# Tuning a minibinder against ScpB

A protein surface that mixes greasy side chains with charged ones sets a binder two tasks: covering the nonpolar parts closely, and leaving polar groups with either a partner or access to water. Here that surface belongs to the SMC-Scp complex subunit ScpB from Armatimonadota, and the sequence used may be just one domain of it. The binder is a 74-residue minibinder.

Target sequence: MNGIPEALEALLFVSDSPVTVEELAYACDCAVRDTESALTSLADRMEASGGVQLVQIAGGYQVCTKENHAEAIERLLRPSRQRLSKSALEVLAIVAYRQPITLSEIDSVRGVQSDHGVRSLVDKGLVEEVDRRQAPGRPILYGTTRHFLHQFKLNDLTDLPPLQTQIGSEPEPALAEVSA

Starting binder: SEREERARAELRALLRRLREAARRGDEEAVEEISREAAPIFREEFERSDLEGLYILTRIAANMLEVEEDFYASQ

Folding the sequences together gives this model.
């Protein structure tokens, strides 16, 4: 009986996905009721201290990090030192200064399709969906993330100058590829 | 226009200074140059047509690349 919450913690630590109470009970060789009581005790202990918490999701239990560590975790797990491609940096600059902005508006500025650049920035956590435009097709509006601010040593978006959106300008034909 | 060309020349000069500051490891200079460039970008992004936006975007992307490499190396 003693040590069941600690055993559950170890099992949940090594698991990559939610674990059902039945699976935990089997692994601990315990009744389901006792396992549920131990999970409640573990959840309370984790909430009171430490950087992780117990969540119930998808019919099971999983240990997750607490929200207040999200920025540090993102810096660790997203490669802050990995070089962005030149096309991704161009897209990032457009989003930073013209947000909120759609993919088609980014394409208009660049004169080429930007979907790979946008996807790369989303995958790296630098750009995110911030809204959808109230227009046919409800296209995604993109903006920069808190991770972007930390990567570029900004306190908040007020460190960037406000930008006016120039939506509706006719696109110009292909812009030349940059050499820089 | 003459204003646009002056702004672009100023931003390109700031980019050259940024590269030099980054190479010598001068974080204070890197931060100051970035702060100096921001209002120029803001004004020119507000006033530019698509060709101008493309040019400004290329300069901004180059500055972001230098900053990213610099801070990754600290």
């Amino acid at each position: 009986m003693n040590g069941i919450p600690e055993a559950l913690e170890a099992l949940l630590f090594v698991s990559d996905s939610p674990v059902t109470v039945e699976e935990l009970a089997y692994a601990c060789d315990c009744a389901v009721r006792d396992t549920e009581s131990a999970l409640t005790s573990l959840a309370d202990r984790m909430e009171a201290s430490g950087g992780v918490q117990l969540v119930q999701i998808a019919g099971g239990y999983q240990v997750c990090t607490k929200e207040n560590h999200a920025e540090a975790i993102e810096r660790l797990l997203r490669p802050s030192r990995q070089r962005l491609s030149k096309s991704a940096l161009e897209v990032l600059a457009i989003v930073a200064y013209r947000q909120p902005i759609t993919l088609s508006e980014i394409d208009s500025v660049r004169g080429v399709q930007s979907d790979h650049g946008v996807r790369s920035l989303v995958d790296k956590g630098l750009v995110e969906e911030v809204d959808r435009r109230q227009a046919p097709g409800r296209p995604i509006l993109y903006g920069t993330t808190r991770h972007f601010l930390h990567q570029f040593k900004l306190n908040d978006l007020t460190d960037l100058p406000p930008l006016q959106t120039q939506i509706g300008s006719e696109p110009e034909p292909a812009l030349a590829e940059v050499s820089a | 226009s003459e204003r646009e060309e002056r702004a672009r020349a100023e931003l390109r000069a700031l980019l050259r200074r940024l590269r030099e500051a980054a190479r010598r490891g001068d974080e204070e200079a890197v931060e100051e140059i970035s702060r100096e460039a921001a209002p120029i970008f803001r004004e020119e992004f507000e006033r530019s047509d698509l060709e101008g936006l493309y040019i400004l975007t290329r300069i901004a992307a180059n500055m972001l690349e230098v900053e990213e490499d610099f801070y990754a190396s600290q």

Every structure and binding change below is a computed prediction, not an experimental observation. Each step mutates the parent, meaning the best design so far, and is judged against it. Mutations always refer to the binder. The first parent is the starting design, which the model cannot place on the target with confidence.

## Step 1: A38V

What does A38V, in helix 2, do to the binder's predicted affinity for the target?

Result: It lowers it. Valine adds nonpolar bulk and suits a helix less well than alanine, but neither design has a reliable pose, so no contact explains the drop. The parent stays.

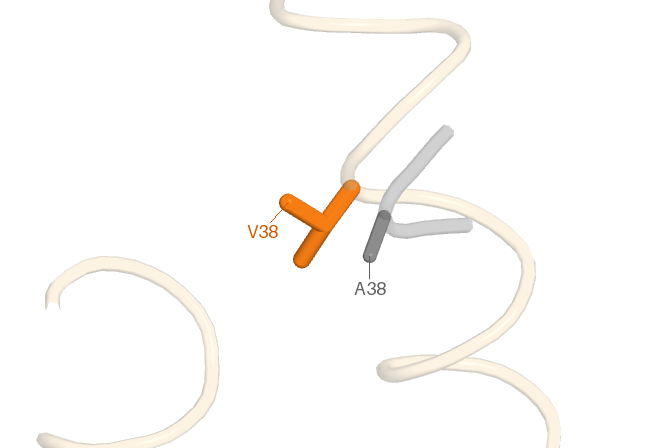
A38V, with the old binder overlaid on the new pose and no target residue near enough to draw; close-ups show old side chains in gray, new ones in orange and target residues in blue. Each close-up shows one of several predicted models, with close polar atoms joined by dashes; the description keeps to bonds found in a majority of the models.

## Step 2: Y54R

Briefly, what is expected of binding after Y54R in helix 3?

Result: The mutation is predicted to impair it. An aromatic ring gives way to a flexible, positively charged chain. The binder's placement is uncertain before and after, leaving the cause open, and the mutation is not kept.

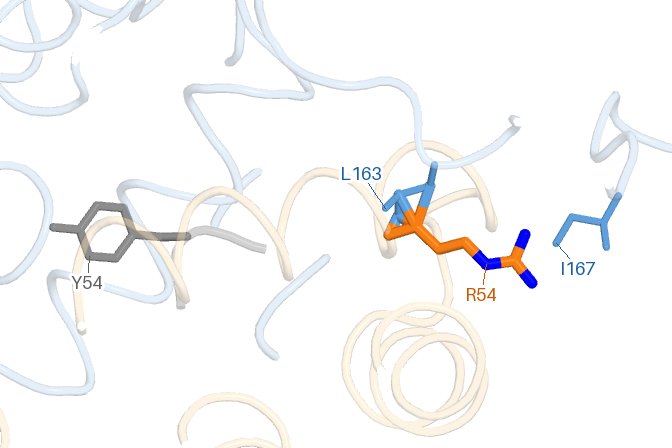
Y54R with target L163 and I167, the old binder overlaid on the new pose.

## Step 3: N62D

How does N62D, in helix 3, change modelled binding?

Result: It erodes predicted binding. Aspartate keeps roughly the shape of asparagine while adding a negative charge. Without a dependable pose, no partner or clash can be identified for that charge. The starting design remains the parent.

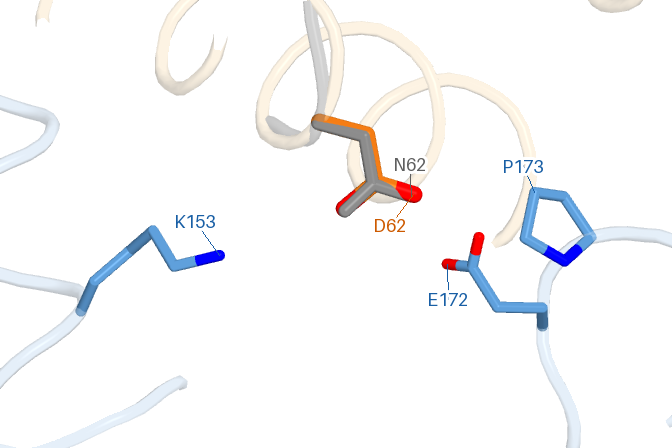
N62D with target K153, E172 and P173, the old binder overlaid on the new pose.

## Step 4: L64F and E68V

Do L64F and E68V together make the binder stickier to the target?

Result: No, it is predicted to be less sticky. The pair enlarges one nonpolar side chain in helix 3 and replaces a nearby acid with another nonpolar one. The model still finds no convincing pose, and the two effects cannot be separated. Both mutations are dropped.

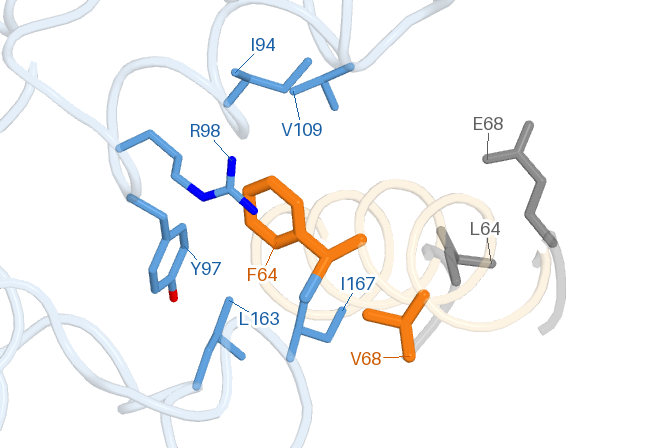
L64F and E68V with target I94, Y97, R98, V109, L163 and I167, the old binder overlaid on the new pose.

## Step 5: M63F

Is the M63F variant, altered in helix 3, predicted to be the better binder?

Result: Yes, it is predicted to be far better. The binder now has a defined pose, yet F63 itself makes no consistent contact with the target, so direct contacts do not explain the gain. One possibility is that the rigid ring settles the binder's own helices better than flexible methionine, helping to present neighbors such as L64. M63F is carried forward.

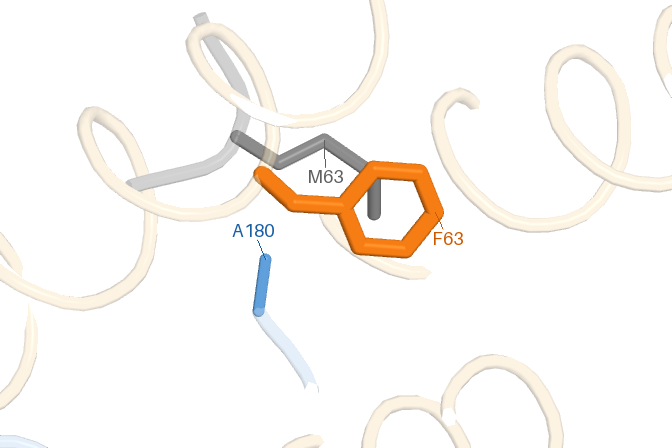
M63F with target A180.

## Step 6: F45P

What does F45P, in helix 2, do to predicted affinity?

Result: It lowers it sharply. In the parent, F45 lies against target Y97 and R98, and its backbone forms a hydrogen bond with R98. The variant has no reliable pose. Proline removes the aromatic surface and, lacking an amide hydrogen, tends to disrupt a helix, so both packing and backbone geometry probably suffer. F45 is retained.

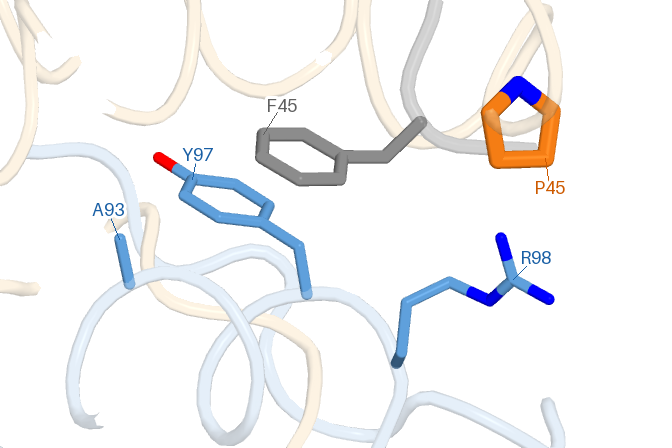
F45P with target A93, Y97 and R98, the variant overlaid on the parent's pose.

## Step 7: L64W

In brief, how is L64W, in helix 3, expected to affect binding?

Result: It is predicted to impair it severely. L64 nestles against a nonpolar patch formed by target L92, A93 and F152, whereas with tryptophan the model can no longer place the binder confidently. The patch likely fits leucine but has no room for a double ring. That agrees with step 4, although L64F was not tested alone there. The parent stays.

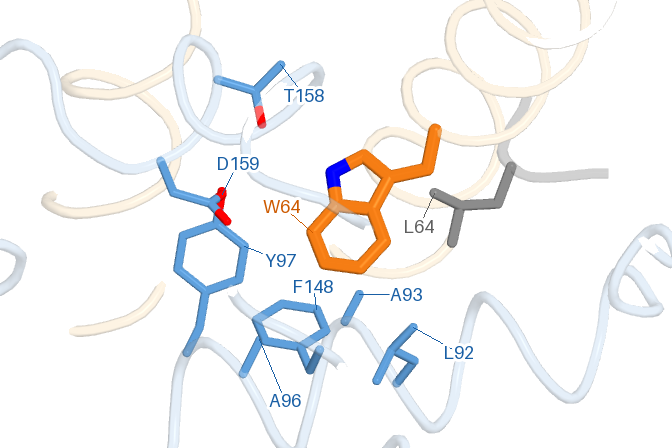
L64W with target L92, A93, A96, Y97 and F148.

## Step 8: R42K

How does R42K, in helix 2, change modelled binding?

Result: It boosts predicted binding. Both side chains are positive, and both only graze target Y97. The new contacts appear elsewhere: binder L53 meets target R98, and binder L64 reaches target F148. The slimmer lysine may let the helices seat a little differently, though its own contacts do not account for the gain. R42K joins M63F in the parent.

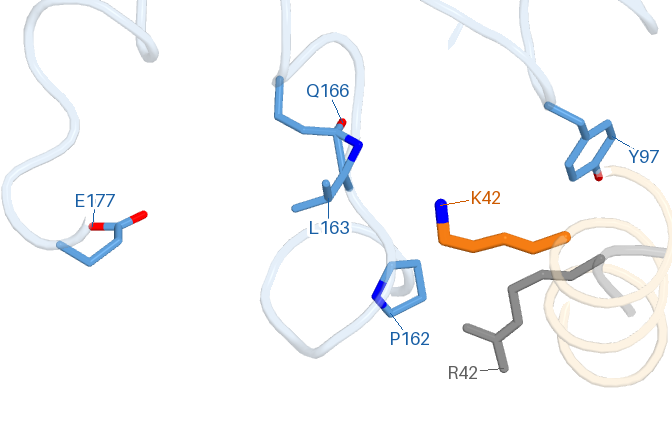
R42K with target Y97, P162, L163, Q166 and E177.

## Step 9: A13S

Does A13S, in helix 1, make the binder stickier?

Result: No, it is predicted to be about equally sticky. Neither alanine nor serine holds a lasting contact with the target, which may be why an added hydroxyl matters little. The pose does move, and the two contacts gained in step 8 disappear, suggesting that they are not the whole reason for that gain. The parent is unchanged.

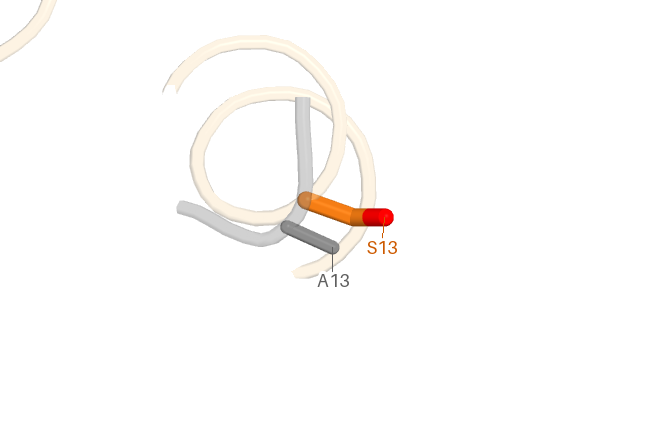
A13S, with no target residue near enough to draw.

## Step 10: E67D and D69L

Is the variant carrying E67D and D69L, both in helix 3, predicted to be the better binder?

Result: No, it is predicted to be far worse. In the parent, E67 rests on target F152, while D69 lies against target R83 and forms a salt bridge with it. The variant loses its defined pose. Aspartate shortens the reach of position 67, and leucine cannot pair with arginine's charge. Either change or both could be responsible, and neither is kept.

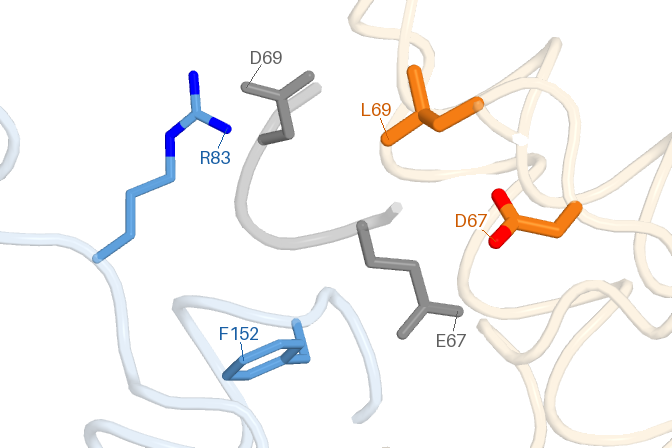
E67D and D69L with target R83 and F152, the variant overlaid on the parent's pose.

## Step 11: A38V and Y54R

What do A38V in helix 2 and Y54R in helix 3 together do to predicted affinity?

Result: They raise it. A38 brushes target Y97 and L157, and V38 extends that light touch to target L154 and D156. Y54 leans on target R110, whereas R54 hydrogen-bonds to the backbone of target S108 and V109. These residues lie at the end of a helix, where free carbonyls can suit arginine's donors. Meanwhile, binder L50 loses contact with target S108, and binder L53 with target R98.

Each mutation alone lowered predicted binding in the starting design. They may need the pose that arrived with M63F, or each other, and neither can take sole credit. Both are carried forward.

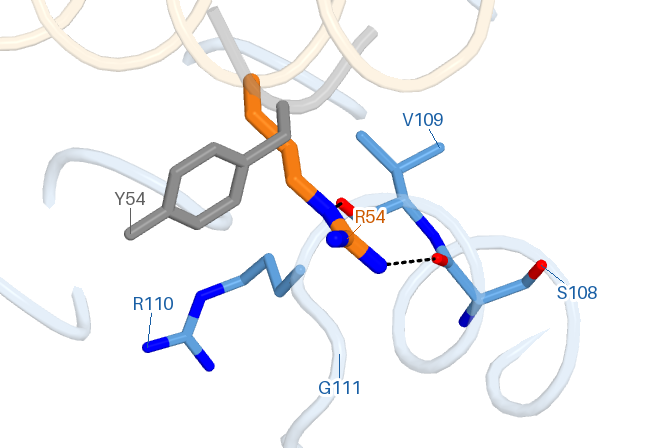
Y54R with target S108, V109, R110 and G111.

## Step 12: Y71P

Briefly, what is expected of binding after Y71P in helix 3?

Result: The mutation is predicted to impair it greatly. Y71 sits against target F152 and K153, and a tyrosine ring is well suited to both another ring and lysine's carbon chain. With proline, no trustworthy pose remains. Loss of the ring and distortion of the helix end are both plausible causes. Y71 stays.

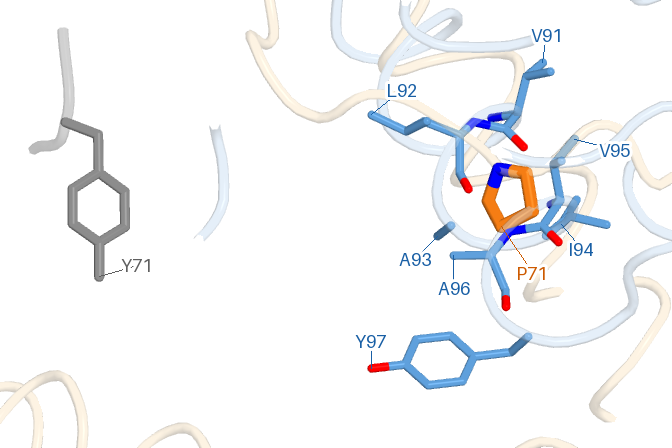
Y71P with target residues V91 through Y97, the variant overlaid on the parent's pose.

## Step 13: L50I

How does L50I, in helix 3, change modelled binding?

Result: It erodes predicted binding heavily. L50 presses against target V109, but I50 keeps no stable contact. The pose shifts, separating binder K42 from target Y97 and binder E68 from target R83. The two side chains are isomers, but isoleucine branches closer to the backbone, so shape appears to matter here beyond greasiness alone. The mutation is discarded.

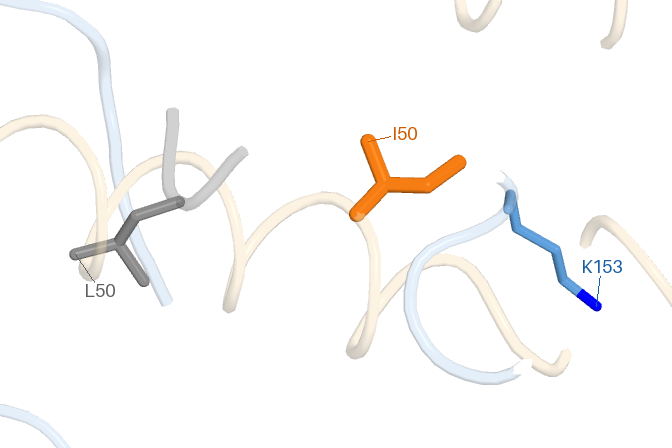
L50I with target K153, the old binder overlaid on the new pose.

## Step 14: S34V and V38K

Do S34V and V38K, both in helix 2, make the binder stickier?

Result: No, it is predicted to be much less sticky. S34 skims target L154, and V38 skims target Y97, L154, D156 and L157; neither replacement keeps a regular contact. As the pose moves, binder K42, L64 and Y71 lose target L160, F148 and F152, respectively. A charged lysine may be unwelcome beside this mostly nonpolar patch, but the added bulk at position 34 could also contribute. The parent stays.

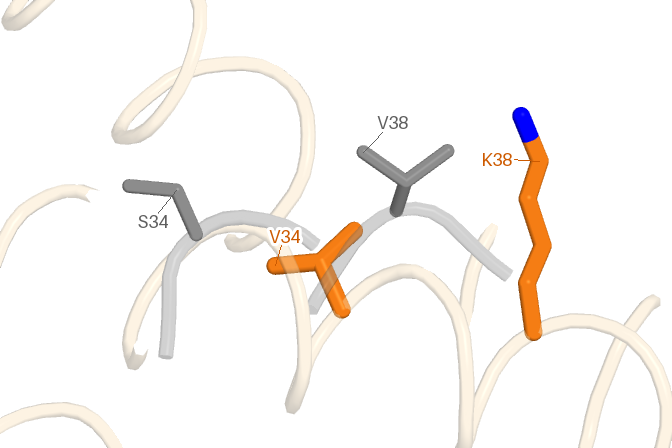
S34V and V38K, the old binder overlaid on the new pose, with no target residue near enough to draw.

## Step 15: K42R and N62D

Is the variant with K42R in helix 2 and N62D in helix 3 predicted to be the better binder?

Result: No, it is predicted to be comparable. K42 contacts target Y97 and L160, while R42 keeps only Y97. N62 hardly reaches target K86, but D62 forms a salt bridge with it. A loss and a gain may cancel, though the pair does not isolate either, and N62D alone was unfavorable in the starting design. Neither mutation is kept.

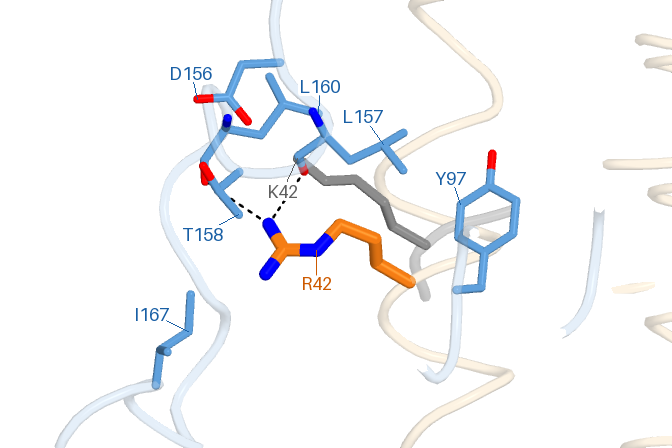
K42R with target Y97, D156, L157, T158, L160 and I167.

## What this target wants

The best design is the one from step 11, carrying A38V, R42K, Y54R and M63F. It is predicted to bind far better than the start, with a confidently modelled interface.

Final binder: SEREERARAELRALLRRLREAARRGDEEAVEEISREAVPIFKEEFERSDLEGLRILTRIAANFLEVEEDFYASQ

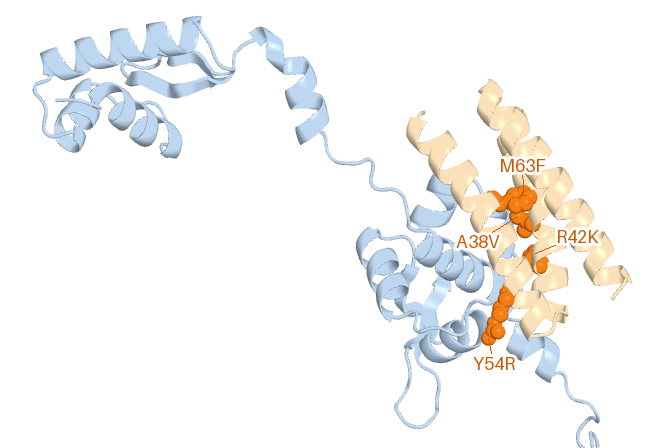
The final complex, with the target in pale blue, the binder in pale orange and side chains that differ from the start as orange spheres.

The predictions favor an interface built on helices 2 and 3, with closely fitted nonpolar side chains. Leucine suits binder position 64, against target L92, A93, F148 and F152, and position 50, against target V109. Aromatic rings serve at position 45, by target Y97 and R98, and at 71, by target F152 and K153. Binder F41, L53, T57 and A61 add packing but were never varied.

Polar groups in the modelled complex have specific partners. Binder R54 bonds to the backbone of target S108 and V109, and binder E68 to that of target L84. The binder's acids E65 and D69 pair with target K86 and R83, while its E67 rests on target F152. The predictions also favor lysine at binder position 42, valine at 38 alongside R54, and phenylalanine at 63, despite its lack of a steady target contact.

They argue against proline at binder positions 45 and 71, tryptophan at 64 and isoleucine at 50. They also disfavor the pairs L64F with E68V, E67D with D69L, and S34V with V38K. Because A38V and Y54R fare differently alone in the starting design and together in a later parent, a mutation judged before the binder has a defined pose may deserve a second test.